# Nanobody variants against a Dabb family protein from Acidimicrobiia

Target sequence: MIHHVVMFRFRDGVTDDQVTGMHRAITAMPDAIDTIVEYRCGADLDLTDGTWDYALVGSFRTWDDYEVYRDHPVHQSILSDVISPLVAEKARVQFET

Starting nanobody, numbered sequentially along the chain: QVQLVESGGGLVRTGGSLRLSCAASGSDSFYIATKWYRQAPGLQREWIATINIIGFAEYASSVEGRFTGSRENEETVYLYLNNLEPEDTAVYYCEVLDVLEAETYWGQGTQVTVSS

Structure prediction before any mutation:
Amino acid sequence: MIHHVVMFRFRDGVTDDQVTGMHRAITAMPDAIDTIVEYRCGADLDLTDGTWDYALVGSFRTWDDYEVYRDHPVHQSILSDVISPLVAEKARVQFET
Amino acid sequence: QVQLVESGGGLVRTGGSLRLSCAASGSDSFYIATKWYRQAPGLQREWIATINIIGFAEYASSVEGRFTGSRENEETVYLYLNNLEPEDTAVYYCEVLDVLEAETYWGQGTQVTVSS
């Protein structure tokens, strides 16, 4: 099982409504992309200092299945049209279980 | 099935303004952005604007500062064309991606003609 983990830090002035719209777009990905086994995402709880603003974890059976997701037109459109305008920084890690 | 209808085109003098609309219809649809393109006779279709569901708009350098997009709701987007020049004469198209169907849809286009 391949796990793809991403965290975002938002640009200055990003609103709660904008984050809600982004979250709605991100949560639609499993309906469009059949290789996603599990997909969890959400905004930071804002309970401790030093945290990032948003995270997602996607799970895939194989690396090839992750590549289908990575290159999928829906994923690319959400990334360029919705995520990229809001996000100042990304951090990523990928691990296997 | 999604249907897109562009409207609001017409004949206008140089320096004039128009409001285009892009209306999408279809059940069980989710659109994250509306993209505007134009095509002048004998040229390739040119991207000119993107208006997304989070309130951001992006413009091609050729129209930035003159054209403004706004979203009325999930189904309807406007494009305001200001300070029009003869070079803006083209058929204007909108495009949407239906995320749930993973399908791209185009309208039939609306003609904009700018006279000197």
């Amino acid at each position: 099982m391949i796990h793809h983990v991403v965290m975002f830090r938002f640009r200055d002035g990003v609103t709660d409504d904008q984050v809600t719209g982004m979250h709605r777009a991100i949560t639609a990905m499993p309906d469009a992309i059949d290789t996603i086994v599990e997909y969890r995402c959400g905004a930071d709880l804002d309970l401790t200092d030093g945290t990032w603003d948003y995270a997602l974890v996607g799970s895939f059976r194989t690396w090839d299945d992750y590549e289908v997701y990575r290159d999928h037109p829906v994923h690319q459109s959400i990334l360029s049209d919705v995520i990229s305008p809001l996000v100042a920084e990304k951090a990523r890690v990928q691990f296997e279980t | 099935q999604v249907q897109l209808v562009e409207s609001g085109g017409g004949l206008v003098r140089t320096g004039g303004s128009l409001r285009l609309s892009c209306a999408a219809s279809g059940s069980d649809s989710f659109y994250i952005a509306t993209k505007w393109y134009r095509q002048a006779p004998g040229l390739q279709r040119e991207w000119i604007a993107t208006i997304n569901i989070i309130g951001f708009a992006e413009y091609a350098s050729s129209v930035e500062g003159r054209f403004t997009g706004s979203r009325e709701n999930e189904e309807t987007v406007y494009l305001y064309l200001n300070n029009l020049e003869p070079e803006d004469t083209a058929v204007y198209y909108c495009e949407v991606l239906d995320v749930l169907e993973a399908e791209t849809y185009w309208g039939q286009g609306t003609q904009v003609t700018v006279s000197s």

All structures here are computed, and every statement about binding is a prediction from a modeled interface, not a measurement.

## Variant 1: F30Y

The predicted effect of F30Y is neutral, and the starting design remains the current lead. In CDR1, F30 lies against the helical target residues R24, A25 and A28. Tyrosine keeps these contacts and adds a hydrogen bond to the A25 backbone, which may only repay the cost of taking its hydroxyl out of water.

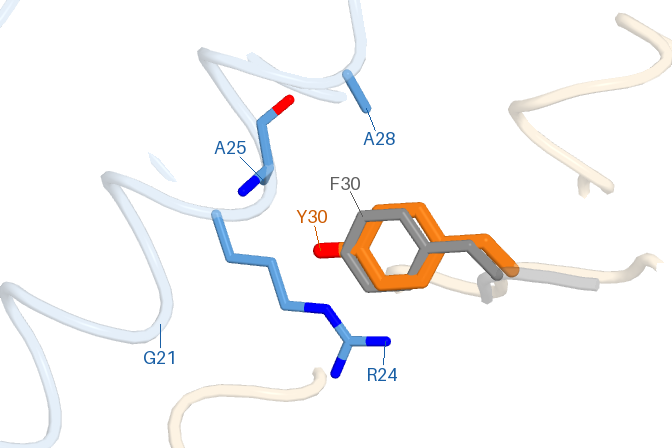
F30Y beside target G21, R24, A25 and A28, with the old side chain in gray, the new one in orange and target residues in blue. The close-ups each come from a single predicted structure, whose polar contacts are dashed; the description keeps to bonds found in a majority of the models.

## Variant 2: F30V/N52G/I54P

F30V/N52G/I54P underperforms the current lead in silico and is dropped. No reliable binding pose emerges, so only the old contacts can be read. Besides shrinking the CDR1 ring, the edits remove the N52 side chain, which hydrogen-bonds to the backbone of target D81, and replace I54, which touches target Q18, G21, V82 and L86. Any of these losses could contribute.

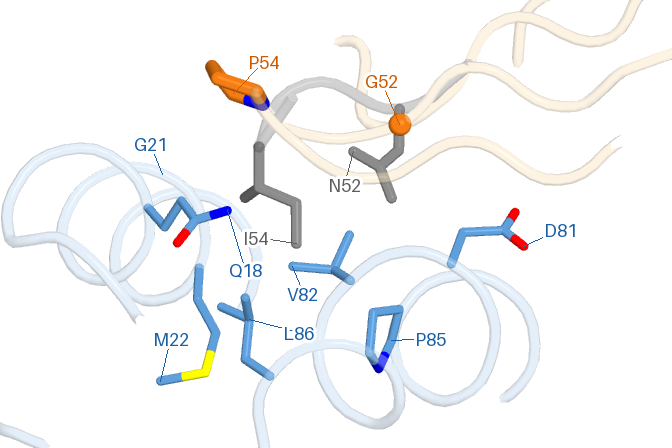
I54P and N52G with target Q18, G21, M22, D81, V82, P85 and L86.

## Variant 3: I54F

With I54F in CDR2, the nanobody is expected to be a much stronger binder, and this variant becomes the current lead. Phenylalanine gives up the hydrogen bond from its own backbone to target Q18, but retains contact with Q18, G21, V82 and L86 and reaches M22. Binder I53 also gains contact with target V82. The broad ring probably fills the space over G21, which has no side chain, better than isoleucine does.

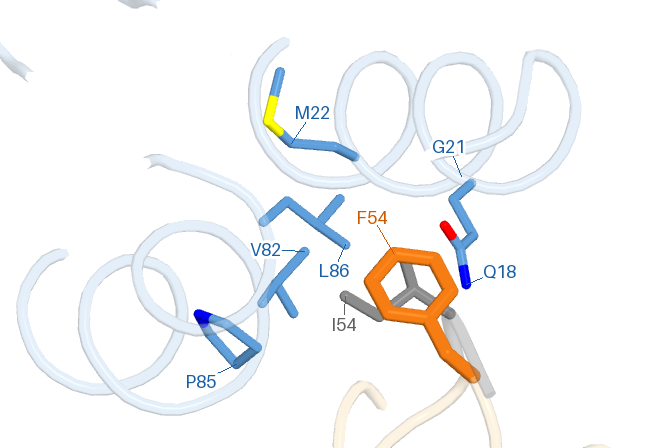
I54F among target Q18, G21, M22, V82, P85 and L86.

## Variant 4: F30Y/I32V

For F30Y/I32V the predicted effect is positive, and both edits are carried forward. Y30 again hydrogen-bonds to the backbone of target A25. Whereas binder I32 meets target S77, I78 and V82, the shorter valine meets only V82. Binder I53 also loses target G21 and V82, and F54 loses M22, so the contacts do not readily explain the gain. F30Y alone was neutral, but before F54 was present, so neither edit can be credited separately.

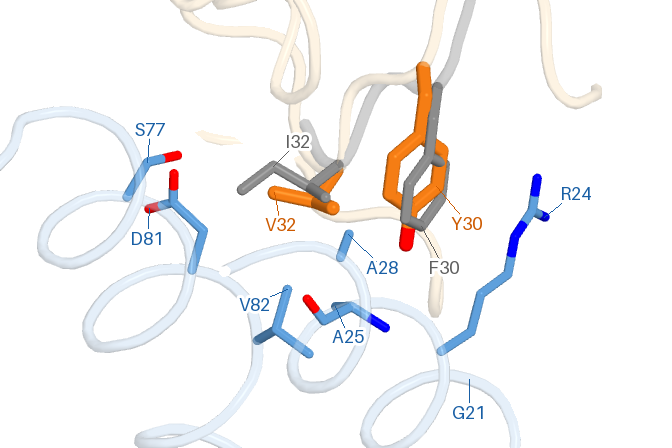
F30Y and I32V with target G21, R24, A25, A28, S77, D81 and V82.

## Variant 5: Y30W/V32I/L97I

Y30W/V32I/L97I is expected to be a much weaker binder than the current lead and is not kept. W30 still meets target R24 and A25 but loses A28 and the hydrogen bond. In CDR3, L97I exchanges contact with target V74 for a glancing touch on S77, and in CDR2, F56 loses target L86. These losses may outweigh the return of binder I32 to target S77 and I78 and a new contact between binder A102 and target A32.

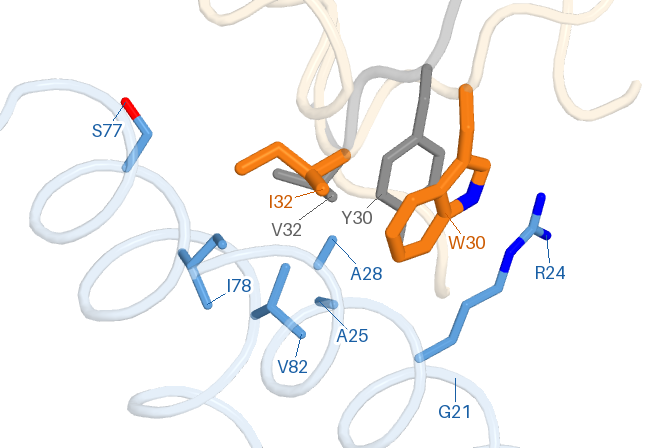
Y30W and V32I with target G21, R24, A25, A28, S77, I78 and V82.

## Variant 6: F54L

The predicted effect of F54L is negative, so F54 stays. Leucine holds target G21 and L86 but no longer reaches Q18 or V82. Binder F56 picks up target Q18 and binder V99 picks up target V74, apparently without making up for the ring. Hydrophobicity alone does not seem sufficient here.

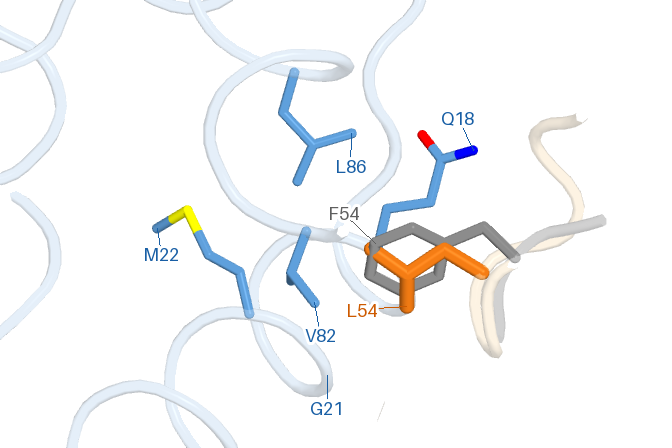
F54L beside target Q18, G21, M22, V82 and L86.

## Variant 7: N52K

N52K in CDR2 underperforms in silico and is set aside. Lysine replaces the hydrogen bond to the backbone of target D81 with one to the backbone of S80, and forms a salt bridge with D81. However, binder K35 loses its own salt bridge to D81, suggesting that the lysines compete for the same carboxylate. A salt bridge from framework E74 to target R24 also appears, without rescuing the variant.

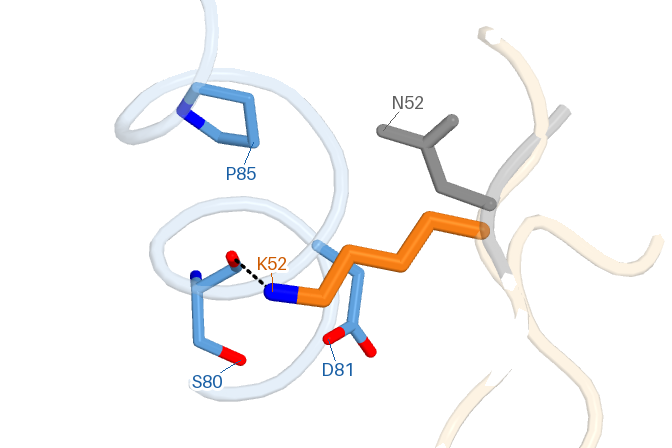
N52K near target S80, D81 and P85.

## Variant 8: V32A/F54I/F56S

V32A/F54I/F56S has a strongly negative predicted effect, leaving the current lead in place. The model cannot place this variant with confidence. In the lead, binder V32 touches target V82, F54 spans Q18, G21, V82 and L86, and F56 covers P85 and L86. Shrinking all of them plausibly removes too much nonpolar surface from this patch.

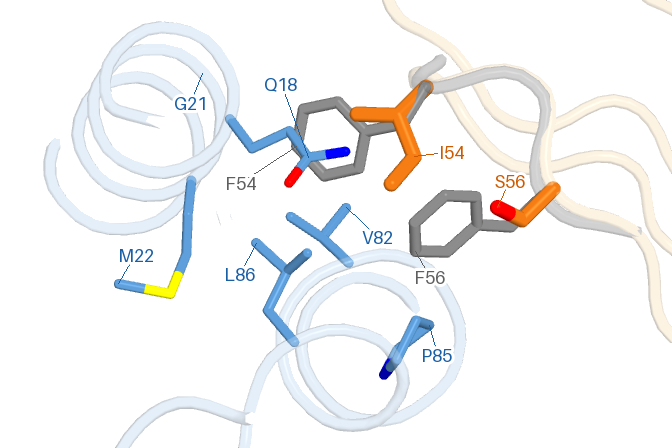
F54I and F56S laid onto the earlier design's pose, with target Q18, G21, M22, V82, P85 and L86.

## Variant 9: F54V

F54V yields what is expected to be a much weaker binder, and it is discarded. Valine restores the backbone hydrogen bond to target Q18 and touches Q18, G21 and L86, but misses V82, while binder F56 loses L86. New contacts from binder V32 to target I78 and binder V99 to target V74 do not compensate. Like isoleucine and leucine, valine seems unable to fill this site as the ring does.

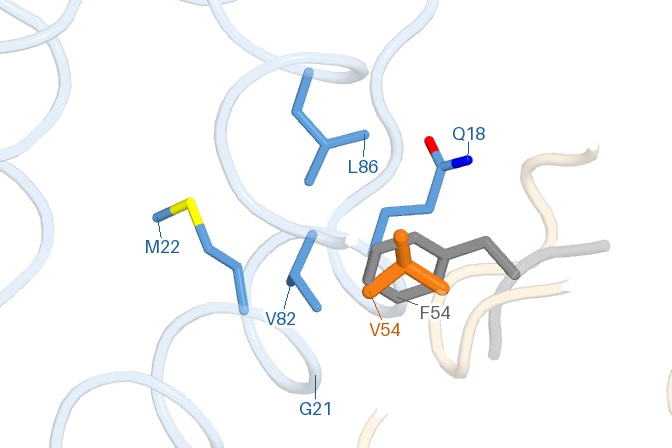
F54V beside target Q18, G21, M22, V82 and L86.

## Variant 10: V32P/A33E/F56H

In silico, V32P/A33E/F56H underperforms by a wide margin and is not adopted. Its pose is too uncertain to assign contacts. Proline may distort CDR1 where V32 meets target V82, and glutamate brings a negative charge to where A33 touches target D81. Histidine offers a more polar ring to target P85 and L86. The individual effects cannot be separated.

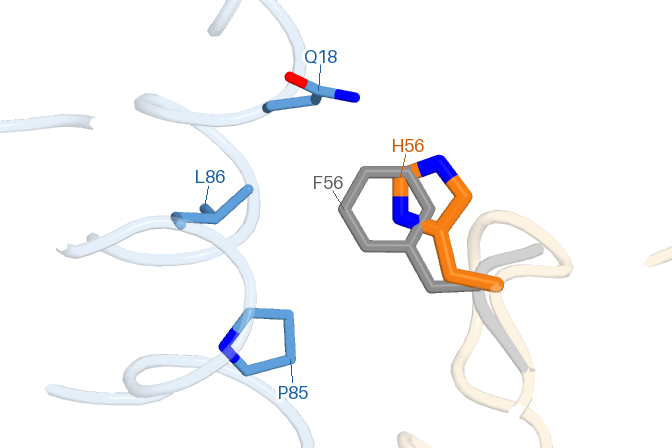
F56H laid onto the earlier design's pose, with target Q18, P85 and L86.

## Variant 11: I53V

I53V in CDR2 performs about as well as the current lead in silico, and I53 is retained. Isoleucine only grazes target G21, and valine makes no consistent contact, so there is probably little to lose by shortening it.

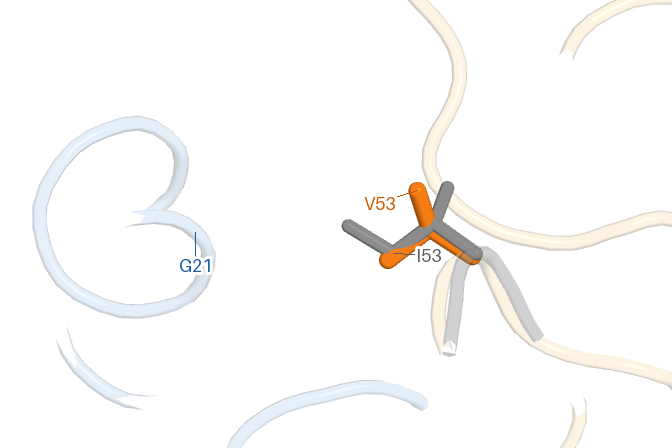
I53V near target G21.

## Variant 12: A102T

The predicted effect of A102T in CDR3 is neutral, and the current lead stands. Threonine turns the marginal contacts of alanine with target H72 and V74 into firmer ones, and binder V99 also settles against V74. The contacts do not explain why no benefit follows.

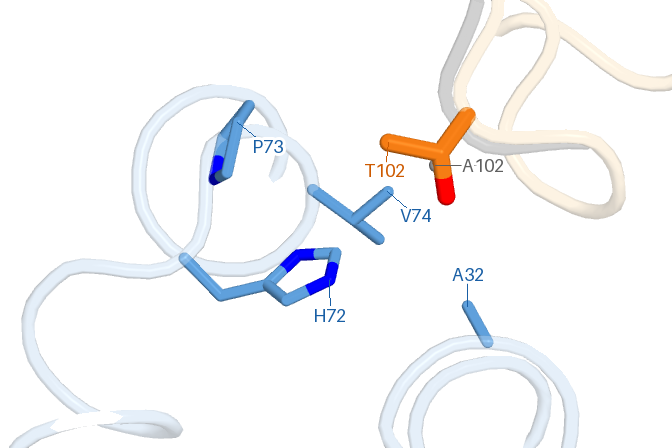
A102T with target A32, H72, P73 and V74.

## Variant 13: K35T

K35T in CDR1 is expected to be a weaker binder, so lysine is kept. Short, uncharged threonine cannot make the salt bridge to target D81 and finds no other lasting contact. Together with N52K, which also disrupts this pair, the result suggests that the K35 salt bridge supports the interface.

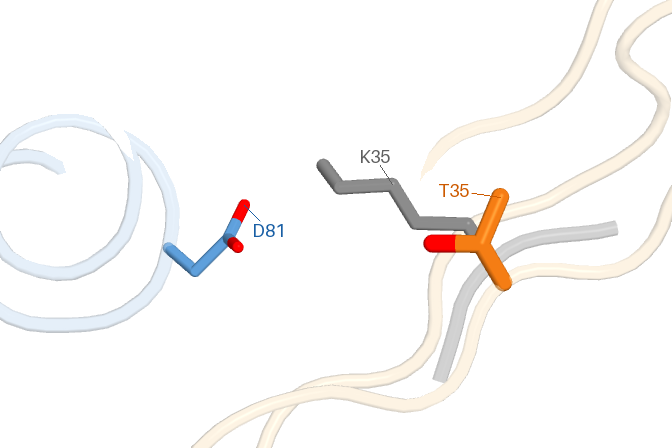
K35T opposite target D81.

## Variant 14: L97V/V99I

The CDR3 edits L97V/V99I have a negative predicted effect and are not carried forward. V97 loses the contact that leucine makes with target V74. I99 now rests against V74, whereas V99 only brushes target A28, A32, V74 and I78. The new contact may be a poor substitute for that of leucine, although neither edit is tested alone.

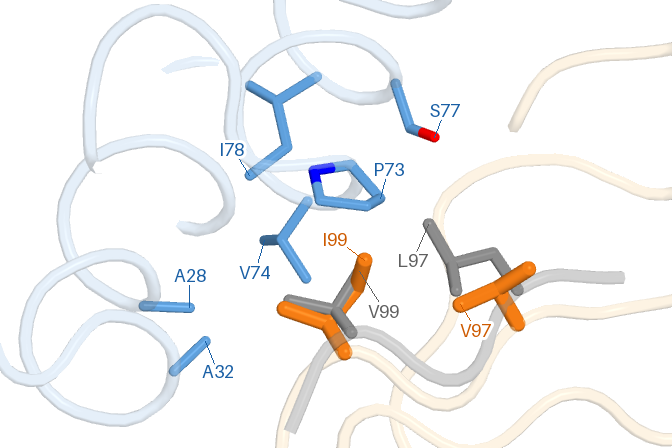
V99I and L97V with target A28, A32, P73, V74, S77 and I78.

## Variant 15: D28G/I53M/L100Y

D28G/I53M/L100Y outperforms the current lead in silico and replaces it. In CDR2, flexible M53 lies against target G21 and V82, where isoleucine only grazes G21. In CDR3, Y100 rests on target A28 and D31, whereas leucine merely skims A28, D31 and A32. Binder position 28 in CDR1 has no stable target contact before or after. The larger contact area is a plausible cause, but no edit is isolated.

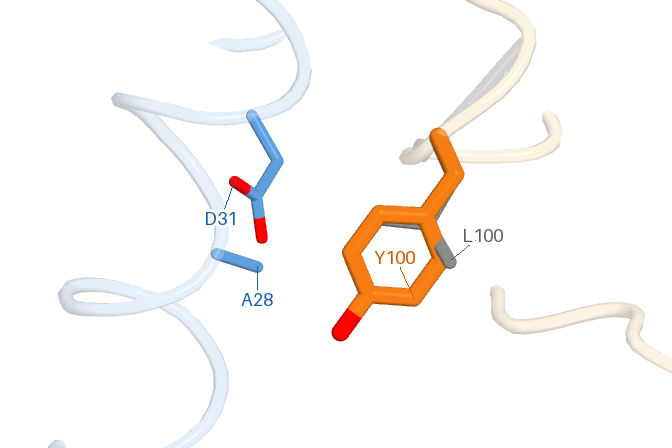
L100Y beside target A28 and D31.

## Variant 16: Y30F/M53K/L97F

Y30F/M53K/L97F is expected to be a far weaker binder than the new lead and is dropped. F30 lacks the hydrogen bond to target A25, and charged K53 leaves target G21 and V82. F97 keeps target P73 and V74 and adds S77. Binder F54 gains a backbone hydrogen bond to target Q18 but loses its packing with Q18 and L86, and F56 also loses L86. Looser CDR2 packing may account for much of the decline.

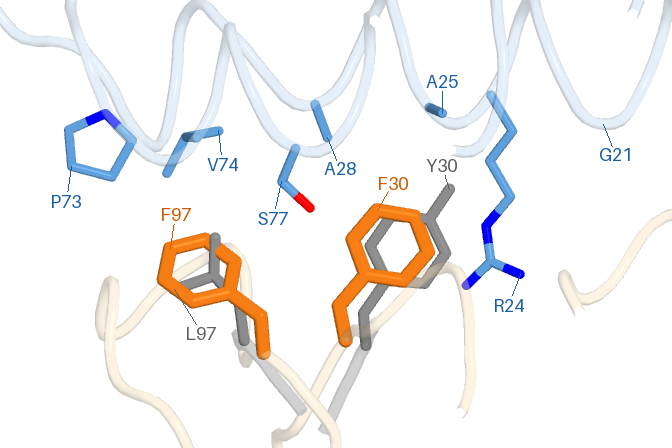
Y30F and L97F with target G21, R24, A25, A28, P73, V74 and S77.

## Variant 17: Y30W/M53P

For Y30W/M53P the predicted effect is strongly negative, and the current lead is unchanged. W30 touches target R24, A25 and A28 without the hydrogen bond. P53 keeps target V82 but loses G21 and may constrain CDR2. Binder L97 loses target P73, while framework E74 gains a salt bridge to target R24. Both W30 variants fare poorly, though each carries other edits.

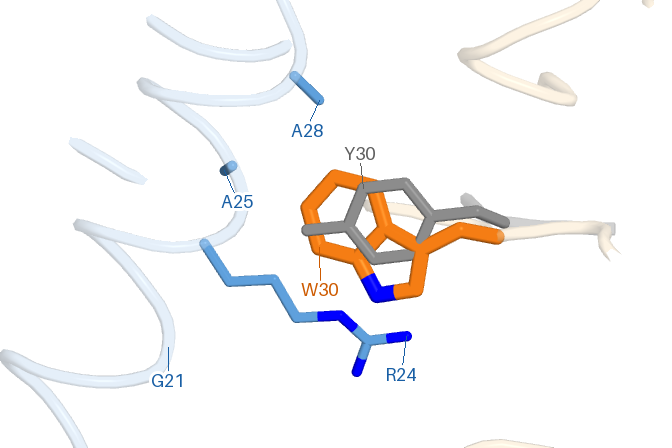
Y30W with target G21, R24, A25 and A28.

## Variant 18: F54L/L97G/Y100N

F54L/L97G/Y100N greatly underperforms in silico and is not retained. No dependable pose is obtained. F54L is unfavorable by itself, L97G removes the side chain that meets target P73 and V74, and Y100N removes the ring over target A28 and D31. Weakening CDR2 and CDR3 together probably leaves too little to hold the nanobody in place.

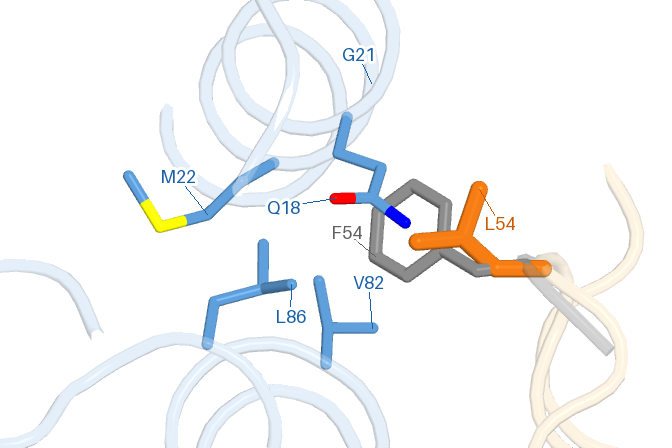
F54L laid onto the earlier design's pose, with target Q18, G21, M22, V82 and L86.

## Final design and target preferences

The best design is variant 15, carrying D28G/F30Y/I32V/I53M/I54F/L100Y relative to the start. It has a confidently modeled interface and is expected to be a much stronger binder than the starting nanobody.

Final sequence: QVQLVESGGGLVRTGGSLRLSCAASGSGSYYVATKWYRQAPGLQREWIATINMFGFAEYASSVEGRFTGSRENEETVYLYLNNLEPEDTAVYYCEVLDVYEAETYWGQGTQVTVSS

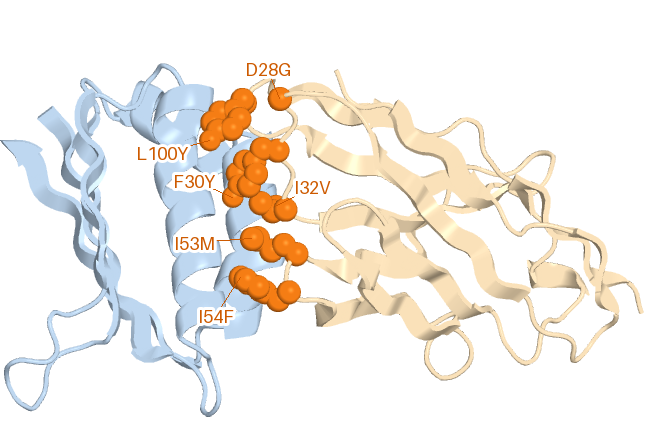
The final complex, with the target in pale blue, the binder in pale orange and side chains that differ from the start as orange spheres.

The predictions favor broad nonpolar coverage of the target's helices. The clearest preference is for phenylalanine at binder position 54, over target Q18, G21, V82 and L86. Binder V32, M53 and F56 extend this coverage across target G21, V82, P85 and L86. Binder Y30 sits on target R24, A25 and A28, Y100 on A28 and D31, and L97 on P73 and V74. Support for these surrounding choices comes mostly from combined edits.

At target D81, the predictions favor a salt bridge from binder K35, a hydrogen bond from N52 to the target backbone and a small A33 alongside. Binder E58 places a like charge near D81, and its effect is untested.

The predictions disfavor aliphatic residues at binder position 54, loss of K35 and a competing lysine at 52. Less certainly, they argue against tryptophan at 30, prolines in the CDR1 and CDR2 contact positions, and replacing L97. Extra contacts or hydrogen bonds alone do not guarantee a predicted gain.